A methionine on a helix of the target, a DUF4375 domain-containing protein from Clostridiaceae, nestles against a tyrosine, a phenylalanine and an isoleucine of the starting nanobody. That structure, like every structure and binding outcome here, is a prediction with no measurement behind it.

The target sequence: MEKETCNIICIEKDQERNAIIELTENEDTVTIKFSVGELVLTKEGDNYFETLIKLREELEKMDIKLLCKGCCKNVYPSGMLLNMGAGRNAYTLIYGEQAKRNSLVDIFDTCLLDEYATIQEQSEYFENWILSLRR

The starting nanobody: QVQLQESGGGLVQAGGSLRLSCAASGSDSDFIDMGWYRQAPGKQREFVAISLDGHNRAAGSVKGRFTISRDNAKNTVYLQMNSLEPEDTAVYYCNVGNIVTEYWGQGTQVTVSA

Predicted structure:
Amino acid sequence: MEKETCNIICIEKDQERNAIIELTENEDTVTIKFSVGELVLTKEGDNYFETLIKLREELEKMDIKLLCKGCCKNVYPSGMLLNMGAGRNAYTLIYGEQAKRNSLVDIFDTCLLDEYATIQEQSEYFENWILSLRR
Amino acid sequence: QVQLQESGGGLVQAGGSLRLSCAASGSDSDFIDMGWYRQAPGKQREFVAISLDGHNRAAGSVKGRFTISRDNAKNTVYLQMNSLEPEDTAVYYCNVGNIVTEYWGQGTQVTVSA
Repeated sequence: MEKETCNIICIEKDQERNAIIELTENEDTVTIKFSVGELVLTKEGDNYFETLIKLREELEKMDIKLLCKGCCKNVYPSGMLLNMGAGRNAYTLIYGEQAKRNSLVDIFDTCLLDEYATIQEQSEYFENWILSLRR
Repeated sequence: QVQLQESGGGLVQAGGSLRLSCAASGSDSDFIDMGWYRQAPGKQREFVAISLDGHNRAAGSVKGRFTISRDNAKNTVYLQMNSLEPEDTAVYYCNVGNIVTEYWGQGTQVTVSA
């Protein structure tokens, strides 16, 4: 069982707060424990990216923006990263360009508020990126 | 079209070593994800290792014994397997892809005798 702790900034009511993210990895599952102040949310799943989406669903209802790369508009994993890499890494996508090896990021690295996107906005960017490769 | 040429499998005694190779050829050769799965008889295919841009990941069962590497100029991914054990016996599959597509090799047999 692997365990790791990250400090990530989140935005709540226009205020920066430090969130503590605890990552645990067992054989077939990962766990994300999010803590900010008295709020504690724990989610489990098959990989970190999809488990982060489960956490984001709760945070979006509370209007809390977690500023990590996995919540950035133009960041998305390949199927191999989800299945083989536990979903920890993802690619930064640029319209008209295929994903490149040097565009790989850790989804728990810090991102800027200007890069943040909702789950829906992130998904729409990815679909548009796919279409941009056909032009 | 992409073609995968796997090599390096075979029979080896416990404690021995093998080096698997998988060369990708075809149109664009800039695959960003390259890795290995294995499947033992009667079991599900399991992750072995993946090579990301200089950042590699291996399954816990092979950590410290298997090393993945790649030669981007040759579009080739390697799996160096050391300290082989009978439980490593399986068909090893090369897997390469980009964010929208994946390709699988035909598999190469690795047999580790006691």

Numbering runs sequentially along each chain, with no antibody scheme. The methionine is target Met84, and its binder partners are Tyr37, Phe47 and Ile50. Each design makes a swap or two in the incumbent, the best design so far.

The first design is L52I in CDR2, where the leucine rests against target Leu81, Asn89 and Leu104. Predicted affinity is lower. The variant has no reliable pose, so it is only a guess that branching nearer the backbone fits poorly here.

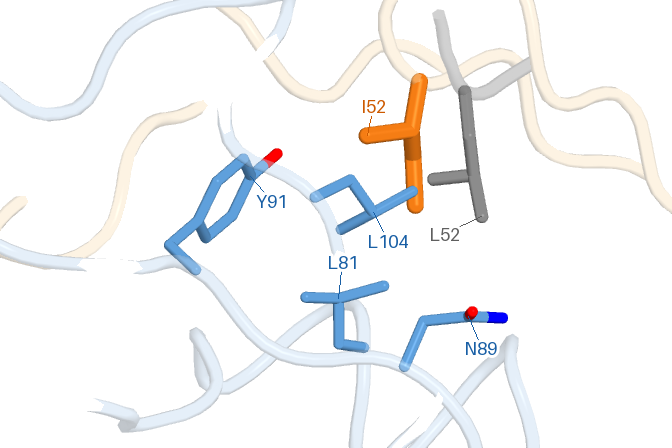
L52I, with the old side chain in gray, the new one in orange, and target Leu81, Asn89, Tyr91 and Leu104 in blue. Throughout, dashed lines are the polar contacts of just the one model drawn; a bond that most other predictions lack is treated as absent in the text.

R57N replaces a CDR2 arginine that forms a salt bridge with target Glu25 and lies against Gly85. The swap is predicted to be deleterious. Its contacts are uncertain, but a short, neutral asparagine cannot supply that salt bridge.

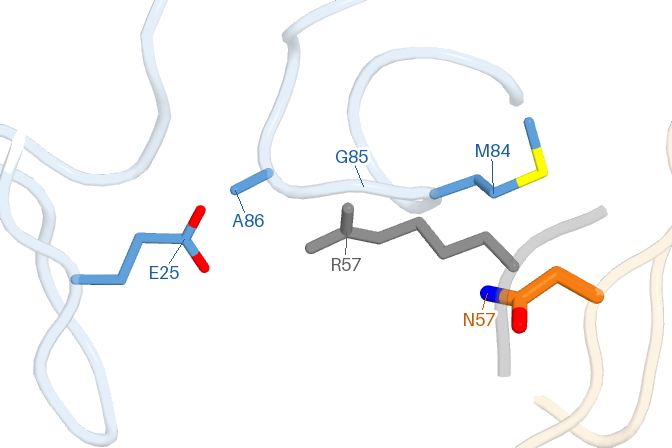
R57N beside target Glu25, Met84, Gly85 and Ala86.

R57D puts aspartate in place of the same partner of target Glu25. Predicted affinity is lower, and no trustworthy pose emerges. An acid facing another acid would plausibly turn attraction into repulsion.

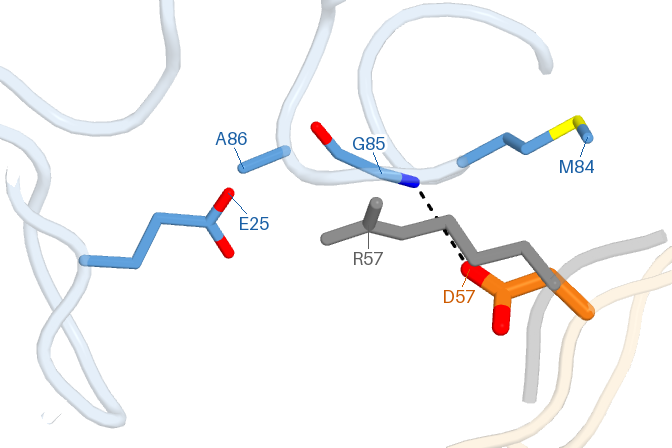
R57D with target Glu25, Met84, Gly85 and Ala86.

In CDR1, I32K changes an isoleucine that touches target Tyr91, Ala99, Lys100 and Arg101. This design has lower predicted affinity and cannot be placed with confidence. Lysine probably sacrifices nonpolar packing while bringing positive charge to an already basic loop.

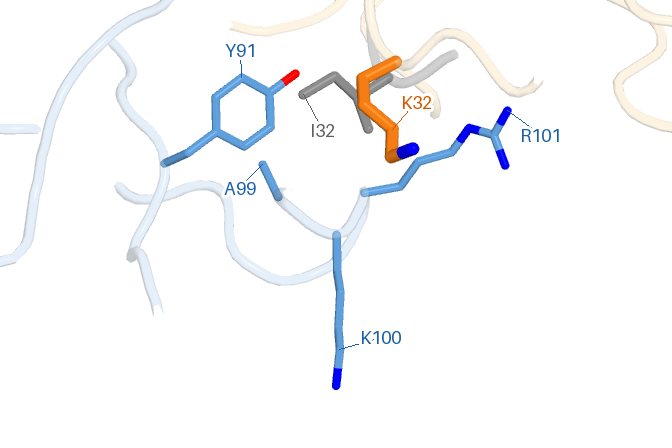
I32K among target Tyr91, Ala99, Lys100 and Arg101.

N98T alters a CDR3 asparagine that leans on target Gln98. The swap is predicted to be neutral, so the starting nanobody remains the incumbent. Threonine only grazes target Ser78, and binder Asp33 stops packing against target Tyr91. Another small polar residue seems to serve about equally well.

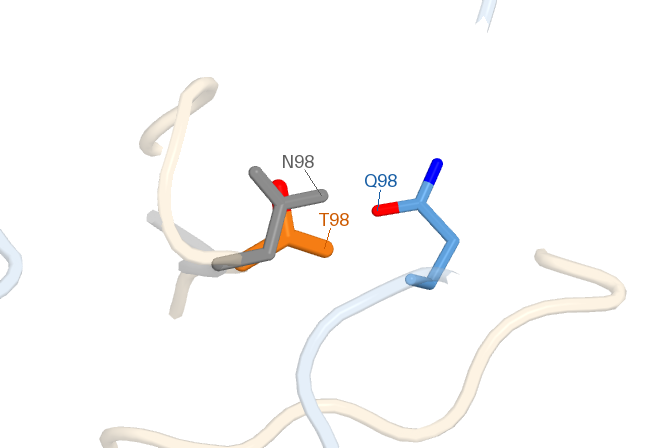
N98T next to target Gln98.

The next design pairs D30N in CDR1 with V100L in CDR3. The aspartate just brushes target Arg101, while the valine sits against target Trp129. Predicted affinity is higher, and both swaps carry forward. Asn30 hydrogen-bonds to target Arg101, and the longer Leu100 reaches target Ile130 as well as Trp129. Either the polar contact or the wider hydrophobic coverage could be responsible.

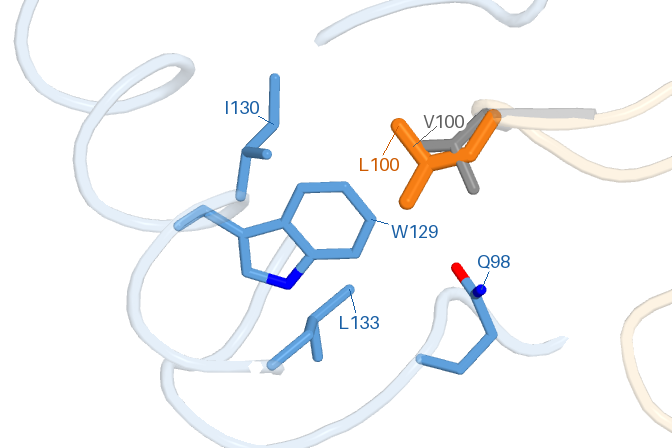
V100L with target Gln98, Trp129, Ile130 and Leu133.

R57K and N95H come together. In this incumbent, Arg57 pairs with target Glu25, touches Gly85 and hydrogen-bonds to the Met84 backbone, while Asn95 in CDR3 contacts target Met80. The combination is predicted to be deleterious. His95 still meets Met80 and Lys57 keeps the salt bridge, but the bond to Met84 disappears, as does one from binder Glu102 to the Met80 backbone. Those losses may explain the drop, though neither swap can be singled out.

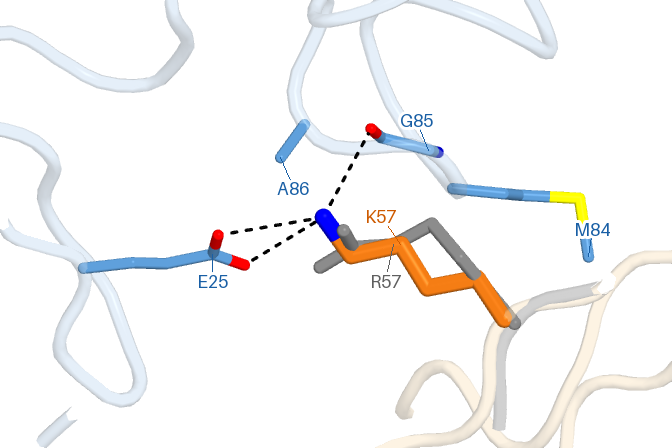
R57K near target Glu25, Met84, Gly85 and Ala86.

Another pairing combines F31Y, at a CDR1 residue that scarcely reaches target Arg101, with R57M, at the arginine bonded to target Glu25 and Met84. Predicted affinity is much lower, with no dependable pose. Methionine can make neither of arginine's polar links, but the tyrosine may share the blame.

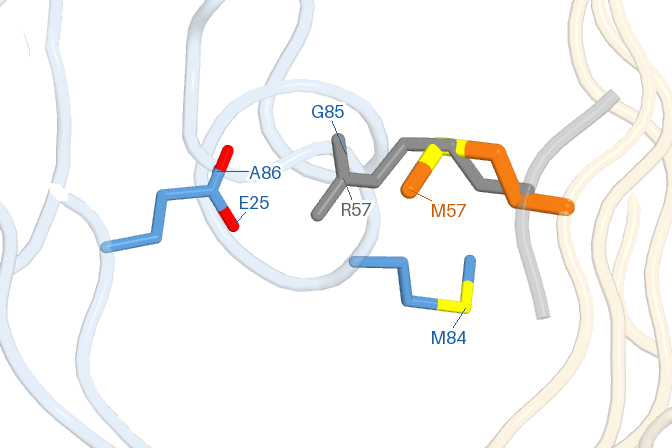
R57M alongside target Glu25, Met84, Gly85 and Ala86.

R57K now appears alone, changing only the residue that meets target Glu25, Met84 and Gly85. It is predicted to be deleterious. Lysine retains the salt bridge but loses the Met84 hydrogen bond and the Gly85 contact, and binder Glu102 again loses its bond to target Met80. Charge alone seems insufficient: arginine's broad guanidinium group can engage an acid and a backbone carbonyl at once.

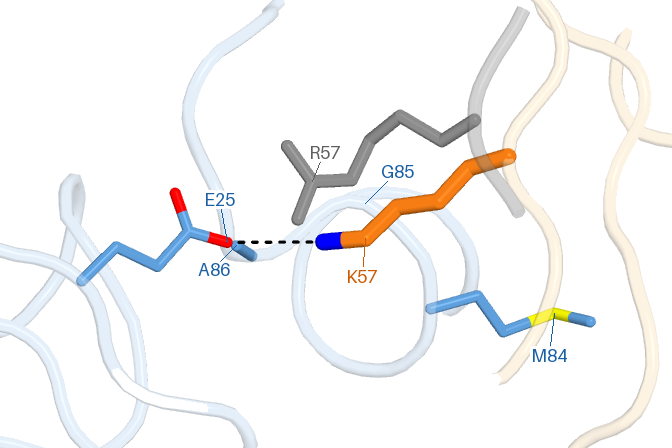
R57K with target Glu25, Met84, Gly85 and Ala86.

I99M changes a CDR3 isoleucine surrounded by target Ser78, Tyr91, Leu93, Ala99, Phe126 and Trp129. Predicted affinity is much higher, and this design becomes the incumbent. Methionine keeps those neighbors and adds target Tyr76 and Pro77, although binder Asn30 loses its hydrogen bond to target Arg101. A longer, flexible chain probably fills this aromatic pocket better, and sulfur tends to pack well against rings.

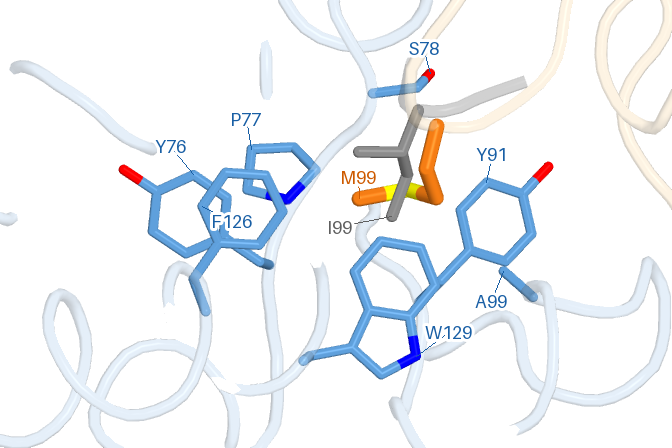
I99M amid target Tyr76, Pro77, Ser78, Tyr91, Ala99, Phe126 and Trp129.

On that background comes R57M alone, where the arginine now touches target Ala86 in addition to Glu25, Met84 and Gly85. The swap is predicted to be strongly deleterious. Methionine keeps only the Gly85 contact. Binder Leu52 and Asn95 gain packing against target Leu104 and Met84, respectively, which apparently cannot offset the missing salt bridge and hydrogen bond.

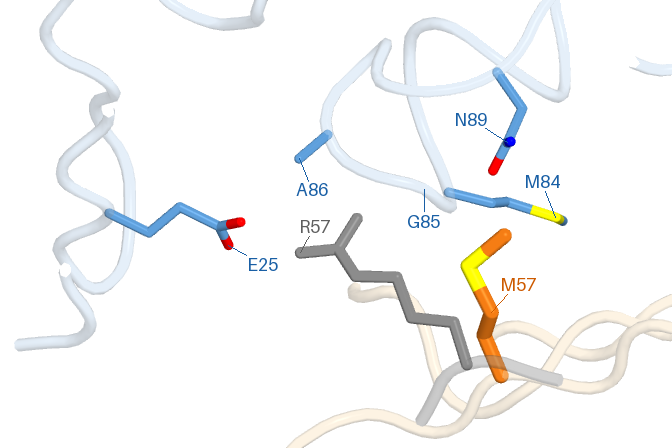
R57M with target Glu25, Met84, Gly85, Ala86 and Asn89.

D53Y replaces a CDR2 aspartate lying against target Arg101. It is predicted to be beneficial and is kept. Tyrosine spreads across target Arg101, Asn102 and Leu104. Meanwhile, binder Arg70 takes over from Asn72 in packing against that arginine, and binder Leu52 leaves target Leu81. The broad ring likely covers this loop better than a short acid can.

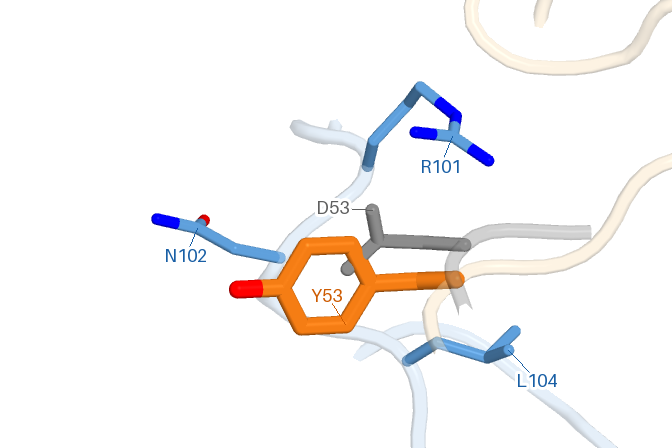
D53Y beside target Arg101, Asn102 and Leu104.

T101R changes a threonine in the binder's CDR3 that has no persistent contact with the target. Predicted affinity is higher, making this the incumbent. The new arginine has no lasting partner on the target either. Binder Asn30 gains contact with target Gln98, while binder Leu100 loses target Trp129. These shifts do not clearly explain the gain.

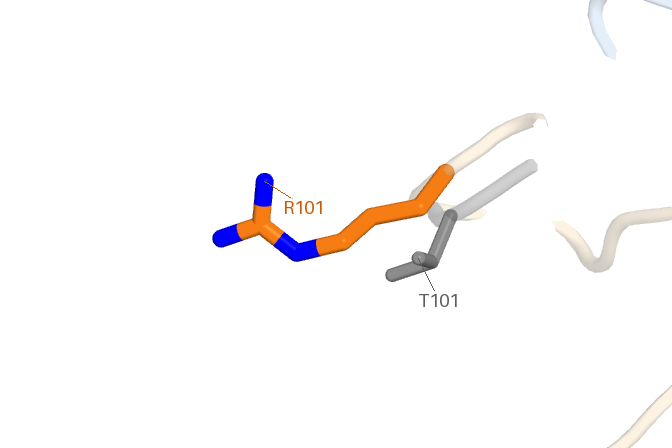
T101R, with no target residue near enough to draw.

R57K returns in this incumbent, whose Arg57 still engages target Glu25, Met84, Gly85 and Ala86. This time predicted affinity is much lower, and the pose is uncertain. The direction fits a need for guanidinium, though the larger penalty is unexplained.

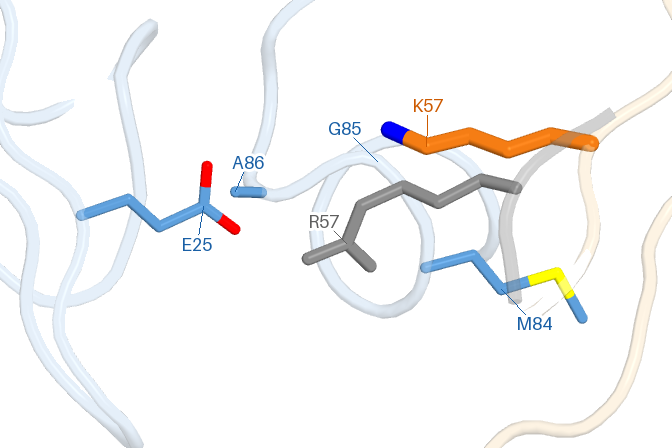
R57K shown against target Glu25, Met84, Gly85 and Ala86.

Y53F removes the hydroxyl from the ring covering target Arg101, Asn102 and Leu104. The change is predicted to be deleterious. Phenylalanine touches the same residues, and binder Leu52 even gains contact with target Leu104. The hydroxyl may suit this partly polar surface, but the contacts do not show why it matters.

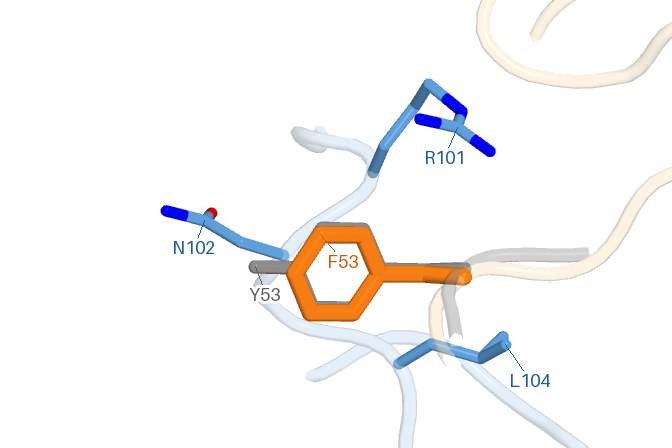
Y53F with target Arg101, Asn102 and Leu104.

L52F enlarges a residue whose contact is now a backbone hydrogen bond to target Arg101. The result is much lower predicted affinity. The ring meets target Leu81, Asn89 and Leu104, but the hydrogen bond is gone. Although binder Asn72 regains target Arg101, binder Asn30, Ile32 and Tyr53 lose target Gln98, Ala99 and Leu104, respectively. The extra bulk seems to push neighboring loops out of place.

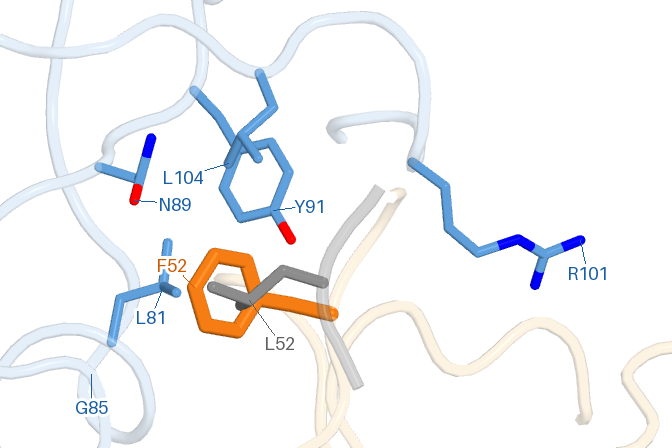
L52F among target Leu81, Gly85, Asn89, Tyr91, Arg101 and Leu104.

G35N adds a side chain to a CDR1 glycine in faint contact with target Met80 and Met84. It is predicted to be strongly deleterious. No convincing pose is available, but glycine may leave room that the methionines need.

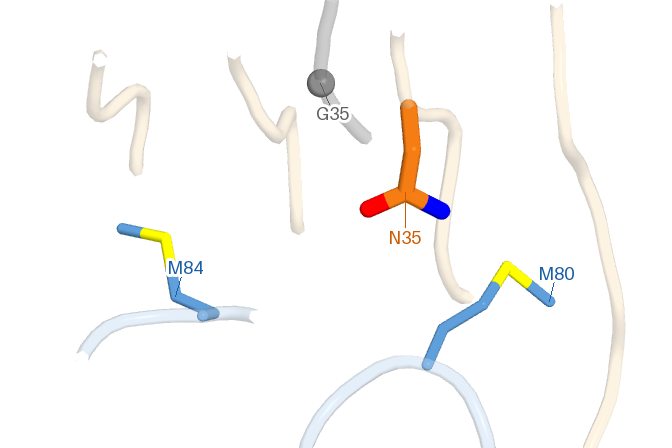
G35N next to target Met80 and Met84.

N98L puts leucine in place of the CDR3 asparagine, which now only skims target Ser78. Predicted affinity is much lower, and the binder's placement is unresolved. So light a contact does not explain the loss. Since threonine was tolerated earlier, a small polar residue may help the loop hold its shape.

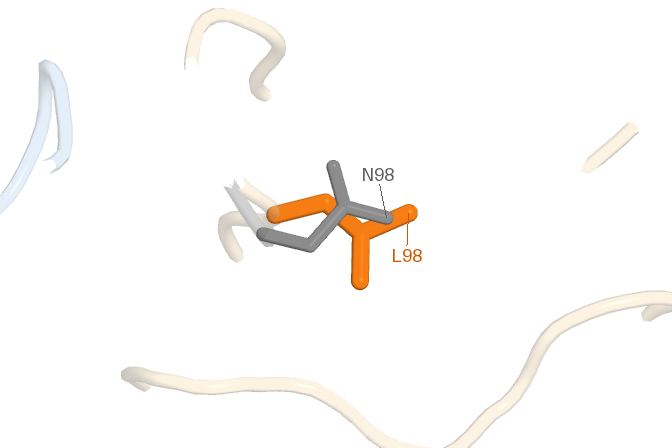
N98L laid onto the earlier design's pose, with no target residue near enough to draw.

The best design overall carries D30N, D53Y, I99M, V100L and T101R. Its predicted affinity is much higher than the starting nanobody's, and its interface is modelled with confidence.

Its sequence: QVQLQESGGGLVQAGGSLRLSCAASGSDSNFIDMGWYRQAPGKQREFVAISLYGHNRAAGSVKGRFTISRDNAKNTVYLQMNSLEPEDTAVYYCNVGNMLREYWGQGTQVTVSA

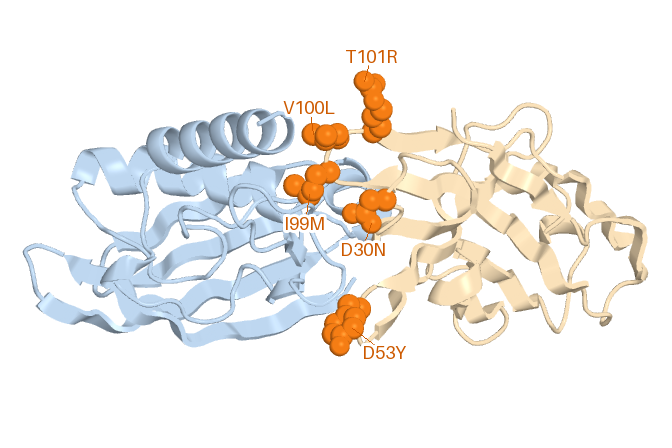
The final complex, with the target in pale blue, the binder in pale orange and the side chains that differ from the start as orange spheres.

Against this target, the predictions favor well-fitted hydrophobic packing supported by specific polar bonds. Binder position 99 does best with a flexible methionine in the pocket lined by target Tyr76, Tyr91, Phe126 and Trp129. Position 57 calls for arginine, which reaches both target Glu25 and the Met84 backbone, and position 53 prefers tyrosine over target Arg101, Asn102 and Leu104. Binder Asn30 and Leu100 are favored as a pair, and the binder's own Arg101 helps for reasons that remain unclear.

Around these, binder Tyr37, Phe47 and Ile50 cradle target Met84, binder Asn95 and Glu102 meet target Met80, and binder Asp33 hydrogen-bonds to target Ser78 and Tyr91, though no swap tests any of these alone. Elsewhere on the binder, the predictions favor keeping Ile32, Gly35, Leu52 and a small polar residue at 98. They argue against lysine at 32, asparagine at 35, beta-branching or aromatic bulk at 52, leucine at 98, and every replacement tried for Arg57, even one that keeps its charge.